Target: restriction endonuclease BglII, or possibly one domain of it: MIQWQYFPKSDAAPPIAADVIAAFESATSSIDSSRHTLGSNSVLAAITPQLQAAGFMVETGKKAADKISVPVLFGLNGQLEKSFDADAYHADSGLVLEVEAGRAVANNQFLKDLFQACMMHNVYYLAIAVRNDYRGSSDFDAVLRFFDTMYASNRLSLPLKGILVIGY

Starting nanobody (VHH), numbered sequentially along the chain: EVQLVESGGGLVQAGGSLGLSCSASGLTVSTGRDGWYRQAPGKQREFVARINPGGNTVYADTVKGRFTISRDNAKNTVYLQMNSLKPEDTAVYYCSSWQETGRQYWGQGTLVTVSS

The predicted pose of the binder on its target:
């Protein structure tokens, strides 16, 4: 079953969050981590049609033309100087989606996703999708505990309006 | 006061059809992301279908081709047409609306029983 939590808990999730959640919900039978062990690219592929219907640009392959490059720095005459790749990006709302598989917590990939999203131009929301079940443990629960601590400690000021965590 | 009231549930034989309605008051369905979820006894609530403000629809894989969501903005009502029903479609069906405020509202549910 698809689970989700928006942060900070004092704010309601933006409307675009419903579209992201619906994309995962529509593909639950194919991606549910309790019954499937798909890699992150396969999960992204399963939800791509619904993300595109909601207005997302979505990574379709490994070639540069297939990647979603989100600007970070602009150089001379407004040329793009630095960018980071995202799995999917909704420019009108400023939401970046990152899909992680079984190494989201163990390799700190969700922290890398957070750090990169905070540097992206006109990105105000990050959605991170992680497994509900990976070898008998829940990356979703671990990521939630981390963000609970981060927001409750109130010692970091993020440029993001909010973070959506999705458990598939 | 916000209310979502489902109607149209009942008993139907496998292979049959049933139409559900969700009447909204205190909110406007045309600006919402409105949908249906279902919960079978002893199972978690699962997504069935959603219709967005622009009219785009999303369906769970398990119901694609059999179920159709629609909306009548003038009546402030959301519909779910269920065709080719199977015993596994037996559940309490809940109407839901995700409003622009970020708030998600739920109805009380209507029982659908599909007999074999």
């Amino acid at each position: 079953m698809i689970q989700w939590q928006y942060f900070p808990k004092s704010d309601a999730a933006p409307p675009i969050a419903a579209d992201v959640i619906a994309a995962f919900e529509s593909a639950t039978s194919s991606i549910d981590s309790s019954r499937h062990t798909l890699g992150s690219n396969s999960v992204l592929a399963a939800i791509t049609p619904q993300l595109q219907a909601a207005g997302f640009m979505v990574e379709t392959g490994k070639k540069a033309a297939d990647k979603i490059s989100v600007p970070v720095l602009f150089g001379l005459n407004g040329q793009l100087e630095k960018s980071f790749d995202a799995d999917a990006y909704h420019a009108d709302s400023g939401l970046v989606l990152e899909v992680e598989a079984g190494r989201a917590v163990a390799n700190n990939q969700f922290l890398k996703d957070l750090f990169q999203a905070c540097m992206m131009h006109n990105v105000y929301y990050l959605a991170i999708a992680v497994r509900n079940d990976y070898r008998g443990s829940s990356d979703f629960d671990a990521v939630l505990r981390f963000f609970d601590t981060m927001y409750a400690s109130n010692r970091l000021s993020l440029p993001l309006k909010g973070i959506l965590v999705i458990g598939y | 006061e916000v209310q979502l009231v489902e109607s149209g549930g009942g008993l139907v034989q496998a292979g049959g059809s049933l139409g559900l309605s969700c009447s909204a008051s205190g909110l406007t369905v045309s600006t919402g992301r409105d949908g249906w979820y279902r919960q079978a006894p002893g199972k978690q609530r699962e997504f069935v279908a959603r219709i967005n403000p622009g009219g785009n629809t999303v369906y769970a894989d398990t119901v694609k081709g059999r179920f159709t969501i629609s909306r009548d903005n003038a009546k402030n009502t959301v519909y779910l047409q269920m065709n080719s029903l199977k015993p596994e479609d037996t559940a309490v069906y809940y109407c839901s609306s995700w409003q622009e405020t970020g708030r998600q509202y739920w109805g009380q549910g209507t029982l659908v029983t599909v007999s074999s």

All structures and changes in binding described here are computed predictions, not measurements.

## Design 1

True or false: p.Tyr59Gln, p.Thr101Asp and p.Gly102Thr together strengthen binding over the starting nanobody, our first reference.

Prediction: False; binding gets much weaker. In the reference, Tyr59 in CDR2 only grazes target Ser26, while in CDR3 Thr101 brushes target Ala12 and Gly102 brushes Ala12 and Ala13. The mutant cannot be placed reliably on the target. Such light contacts do not explain the loss, and no single mutation can be blamed.

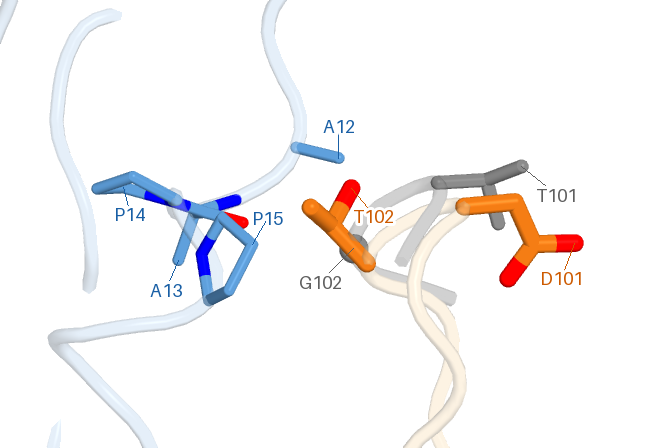
Binder mutations p.Gly102Thr and p.Thr101Asp with target Ala12, Ala13, Pro14 and Pro15; old side chains are gray, new ones orange and target residues blue. In every panel, a dashed line is a polar contact in that particular model; the text counts only contacts that most of the models share.

## Design 2

Is the version with p.Arg33Tyr, p.Asn52His and p.Trp98Leu a better binder than the reference?

Prediction: No, it is a far poorer binder. Arg33 in CDR1 lies against target Pro15 and Asp19 and forms a salt bridge with the aspartate, which Asn52 in CDR2 also skims. Trp98 in CDR3 rests on target Trp4, Ala18 and Ile21. No dependable complex emerges for the mutant. Losing the positive charge or the broad indole ring could each be costly, but their effects are not separated here.

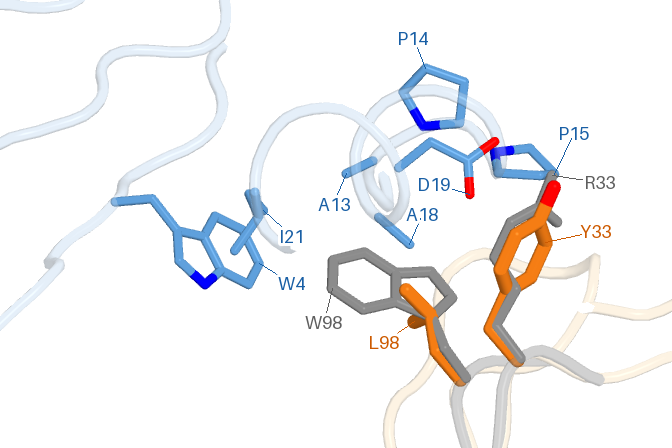
Mutations p.Arg33Tyr and p.Trp98Leu, laid onto the reference pose, with target residues including Trp4, Pro15, Ala18, Asp19 and Ile21.

## Design 3

Do p.Arg33Lys and p.Asn56Gly compromise binding relative to the reference?

Prediction: Yes, they compromise it severely. Lysine retains the charge that Arg33 offers target Asp19, but glycine removes the CDR2 side chain at position 56, where asparagine hydrogen-bonds to the backbone of target Ala53. The mutant's position on the target is uncertain, and either change could be responsible.

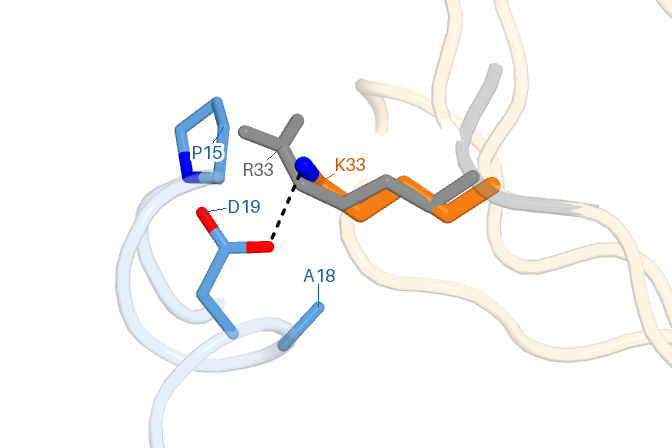
Mutation p.Arg33Lys with target Pro15, Ala18 and Asp19.

## Design 4

Does p.Arg33Lys alone render the binder less effective?

Prediction: Yes, far less effective. Even with Asn56 intact, no reliable binding arrangement is found, so this mutation is enough to account for design 3. Charge alone appears insufficient. Arginine's flat guanidinium group reaches farther than lysine's amine and can donate hydrogen bonds in several directions, which may let it pair with target Asp19 while lying against Pro15.

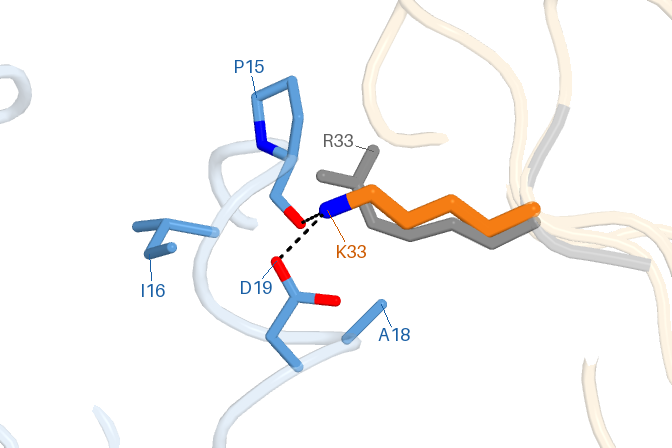
Mutation p.Arg33Lys with target Pro15, Ile16, Ala18 and Asp19.

## Design 5

After p.Arg33Leu, how well does this binder bind?

Prediction: Probably much less well than before. Leucine could in principle cover target Pro15, but it is shorter than arginine and has nothing to offer the carboxylate of Asp19. The model settles on no trustworthy complex, suggesting that a hydrophobic side chain cannot stand in for the salt bridge.

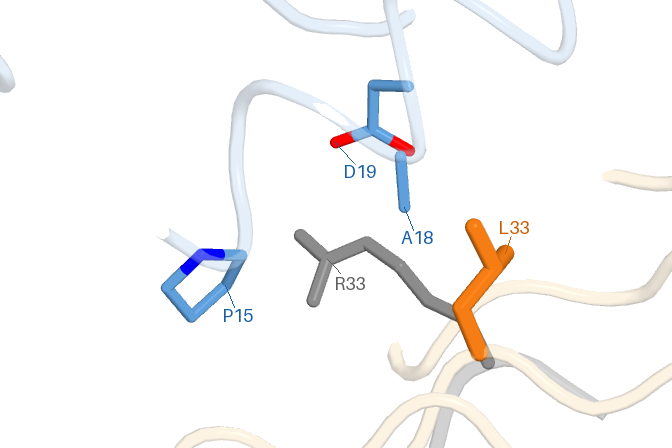
Mutation p.Arg33Leu with target Pro15, Ala18 and Asp19.

## Design 6

Do p.Arg50Phe and p.Tyr59Ser make this binder stickier to the target?

Prediction: Yes, much stickier. Arg50 in CDR2 hydrogen-bonds to the backbone of target Ala18; Phe50 instead lies across Ala18, Asp19 and Ala22. Small alanines leave a helix face open enough to suit an aromatic ring. Nearby, binder Arg33 gains contact with Ala18, and framework Phe47 with Ala22. Ser59 merely grazes target Ser26, as tyrosine does, so Phe50 is the likelier cause, although it is not tested alone. Both mutations enter the reference.

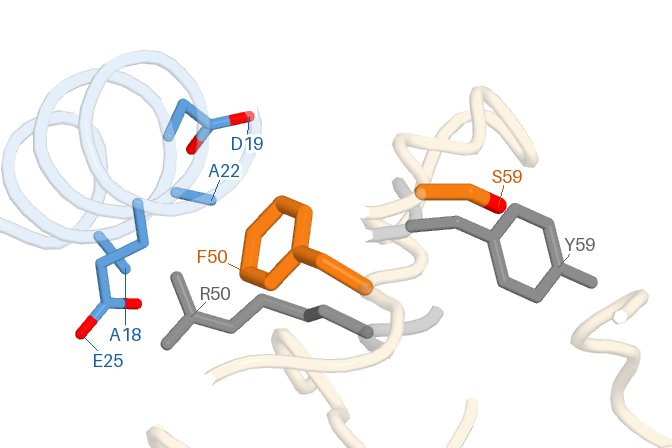
Mutations p.Arg50Phe and p.Tyr59Ser with target Ala18, Asp19, Ala22 and Glu25.

## Design 7

True or false: p.Gly102Tyr strengthens binding to the target.

Prediction: False; binding gets much weaker. Gly102 lightly touches target Ala12 and Ala13, whereas tyrosine presses against Ala12 only. That firmer contact does not explain the decline. One possibility is that CDR3 needs glycine's small size or backbone freedom here, which would also fit the result with threonine in design 1.

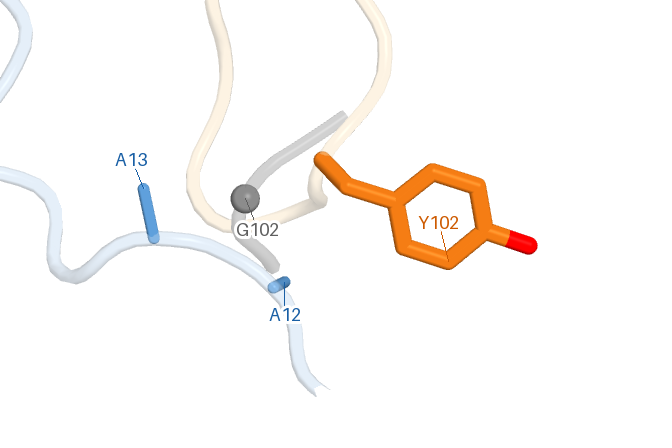
Mutation p.Gly102Tyr with target Ala12 and Ala13.

## Design 8

Would a version carrying p.Arg33Thr, p.Val58Ser and p.Ser59Thr be a better binder than the reference?

Prediction: No, it would be far poorer. In this reference, Arg33 hydrogen-bonds to the backbone of target Pro15, contacts Pro15, Ala18 and Asp19, and keeps its salt bridge. Val58 in CDR2 leans on target Gln50, and Ser59 skims Ser26. The mutant has no credible bound position. Threonine's short reach at position 33 is a plausible cause, though the other mutations may contribute.

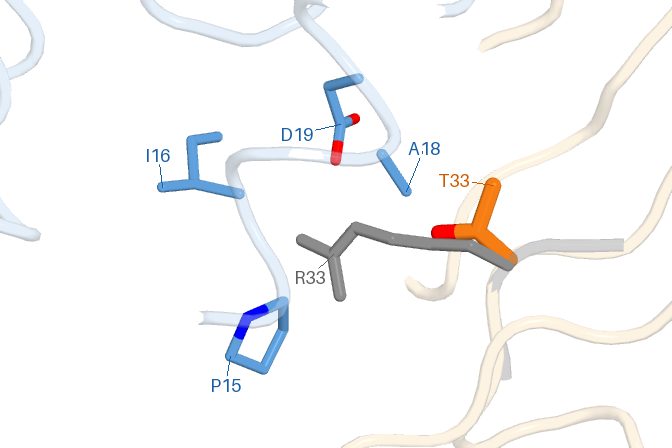
Mutation p.Arg33Thr, laid onto the reference pose, with target Pro15, Ile16, Ala18 and Asp19.

## Design 9

Does p.Arg33Gln compromise binding relative to the reference?

Prediction: Yes, and by a large margin. Glutamine can donate hydrogen bonds, but it is neutral and shorter than arginine, and the mutant cannot be docked with confidence. The inference is that polarity alone does not satisfy both the backbone of target Pro15 and the charge of Asp19.

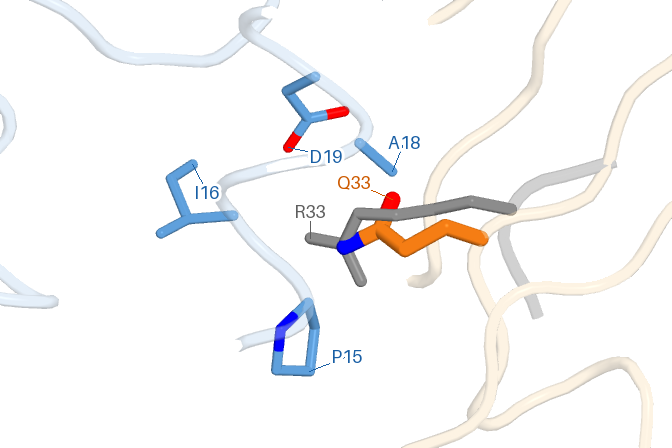
Mutation p.Arg33Gln with target Pro15, Ile16, Ala18 and Asp19.

## Design 10

Does p.Val58Met render the binder less effective?

Prediction: No, more effective. Val58 reaches only target Gln50. Methionine keeps that contact and extends to Asp19, Ala22 and Ala23 on the helix already engaged by binder Phe50. Its long, flexible, nonpolar side chain probably fills space that the short, branched valine leaves empty. Met58 joins the reference.

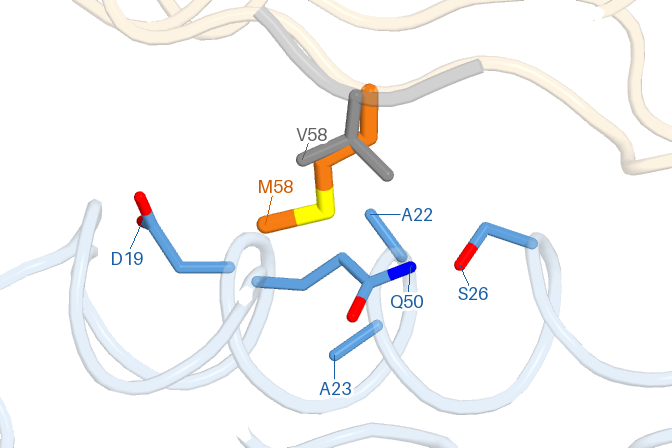
Mutation p.Val58Met with target Asp19, Ala22, Ala23, Ser26 and Gln50.

## Design 11

After p.Arg33Gly, p.Asn56Asp and p.Ser59Thr, how well does this binder bind?

Prediction: Probably far less well than before. Glycine discards the side chain that engages target Pro15, Ala18 and Asp19. Aspartate brings a negative charge to where Asn56 now rests against target Ala53, while position 59 has only a glancing contact with Ser26 to lose. The resulting complex is too uncertain to apportion the damage.

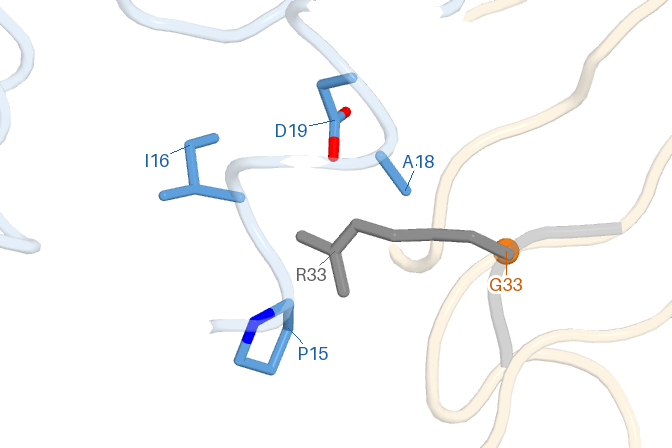
Mutation p.Arg33Gly, laid onto the reference pose, with target Pro15, Ile16, Ala18 and Asp19.

## Design 12

Does p.Arg33Gly by itself make this binder stickier to the target?

Prediction: No, much less sticky. Gly33 makes no lasting contact with the target, the nanobody shifts, and its Trp98 loses contact with target Ile21. This suggests that Arg33 helps to position the whole binding surface, and that Phe50 and Met58 cannot make up for its absence.

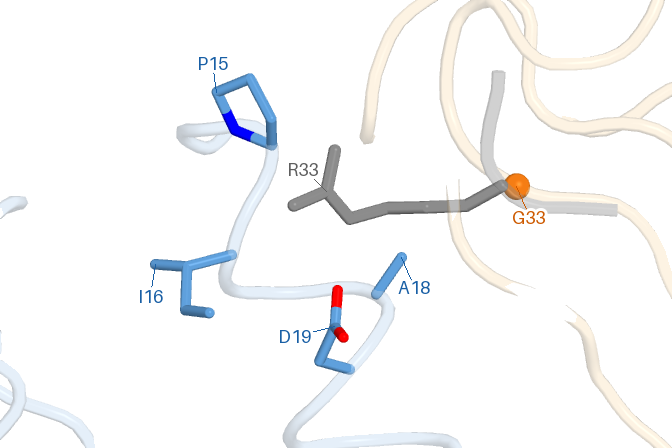
Mutation p.Arg33Gly with target Pro15, Ile16, Ala18 and Asp19.

## Design 13

True or false: p.Phe50Tyr, p.Asn52Tyr and p.Trp98Leu together strengthen binding.

Prediction: False; binding gets much weaker. Tyr50 adds a hydroxyl to the ring covering target Ala18, Asp19 and Ala22. Tyr52 puts a bulky ring where Asn52 now hydrogen-bonds to Asp19, and Leu98 offers less surface than tryptophan to target Trp4, Ala18 and Ile21. No convincing complex results. Design 2 also alters positions 52 and 98, but neither design isolates them.

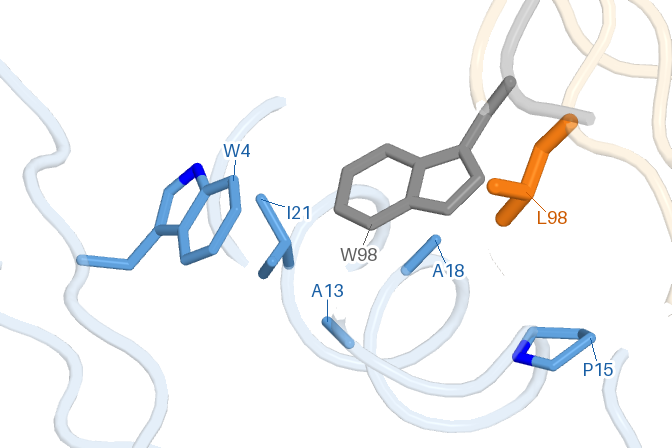
Mutation p.Trp98Leu with target Trp4, Ala13, Pro15, Ala18 and Ile21.

## Design 14

Is the p.Phe50Val and p.Asn56Thr version a better binder than the reference?

Prediction: No, it is a much poorer binder. Valine is nonpolar but probably too small to span target Ala18, Asp19 and Ala22 as Phe50 does. Threonine puts a branched side chain where Asn56 meets target Ala53. With the mutant's placement in doubt, neither explanation can be singled out.

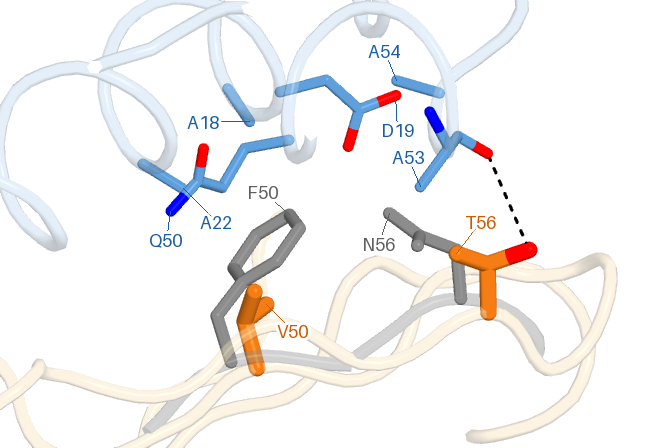
Mutations p.Phe50Val and p.Asn56Thr with target Ala18, Asp19, Ala22, Gln50, Ala53 and Ala54.

## Design 15

Do p.Arg33Met, p.Phe50Tyr and p.Ser59Thr compromise binding relative to the reference?

Prediction: Yes, they compromise it greatly. Methionine has some of arginine's length but cannot form its salt bridge with target Asp19. Tyr50 brings a polar group to the patch around Ala18 and Ala22, and Thr59 replaces a serine that only brushes Ser26. No reliable complex is obtained. Given the single mutations at position 33, losing arginine could suffice, so the effect of Tyr50 remains unknown.

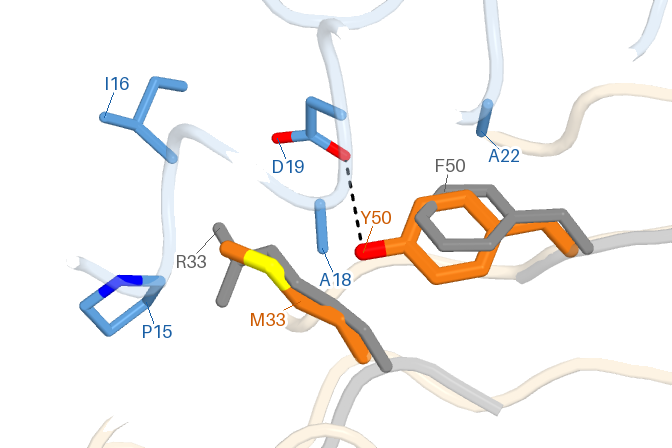
Mutations p.Arg33Met and p.Phe50Tyr with target Pro15, Ile16, Ala18, Asp19 and Ala22.

## Design 16

Do p.Gly54Lys, p.Ser59Leu and p.Arg103Gln render the binder less effective?

Prediction: No, more effective. Gly54 in CDR2 has no persistent target contact, whereas Lys54 just reaches target Asp92. Leu59 grazes Ser26 as serine does, and neither arginine nor glutamine at CDR3 position 103 steadily touches the target. A loose attraction between Lys54 and Asp92 may help, but these contacts do not clearly explain the gain, and no mutation can take the credit alone. All three are kept.

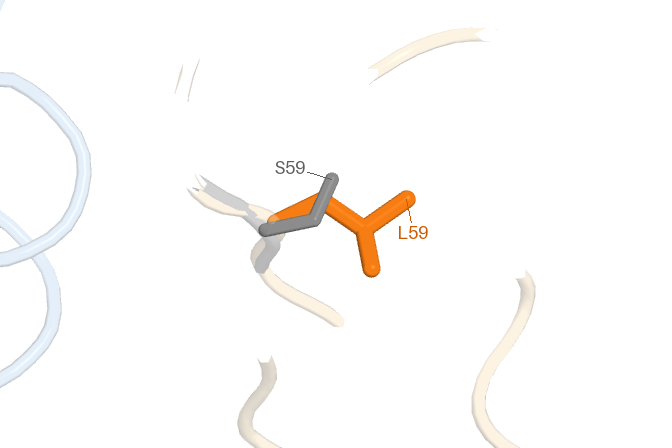
Mutation p.Ser59Leu, with no target residue close enough to be drawn.

## What the target asks of a binder

Design 16 is the best overall and is predicted to bind far better than the starting nanobody. It carries p.Arg50Phe, p.Gly54Lys, p.Val58Met, p.Tyr59Leu and p.Arg103Gln, and its interface is modelled with confidence.

Final sequence: EVQLVESGGGLVQAGGSLGLSCSASGLTVSTGRDGWYRQAPGKQREFVAFINPKGNTMLADTVKGRFTISRDNAKNTVYLQMNSLKPEDTAVYYCSSWQETGQQYWGQGTLVTVSS

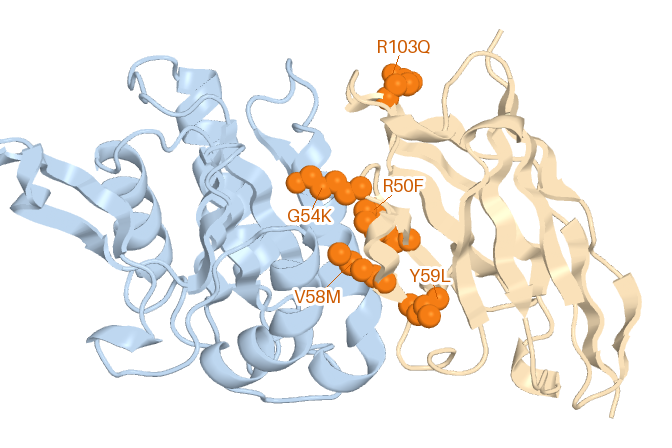
The whole final complex, with the target pale blue, the binder pale orange and side chains that differ from the start as orange spheres.

The predictions favor a binder that covers the target's alanine-rich helix around Ala18, Asp19 and Ala22. The clearest requirement is arginine at binder position 33, pairing with Asp19 and hydrogen-bonding to the backbone of Pro15. Beside it, they favor broad nonpolar coverage: an aromatic Phe50 over Ala18 and Ala22, and a long, flexible Met58 reaching from Ala22 and Ala23 to Gln50.

The favored design also keeps binder Trp98 against target Trp4, Ala13, Ala17, Ala18 and Ile21, and Phe47 against Ala22, Glu25 and Ser26. Hydrogen bonds link binder Tyr37 to Glu25, Asn52 to Asp19, Asn56 to the backbone of Ala53, and the backbone of Asp61 to that of Ser26. None of these binder residues is tested singly, so their individual importance is less certain.

The predictions argue against replacing Arg33, even with lysine, and against a bulky side chain in place of Gly102. Shrinking Phe50 or Trp98 is also suspect, though that evidence comes only from combined mutations.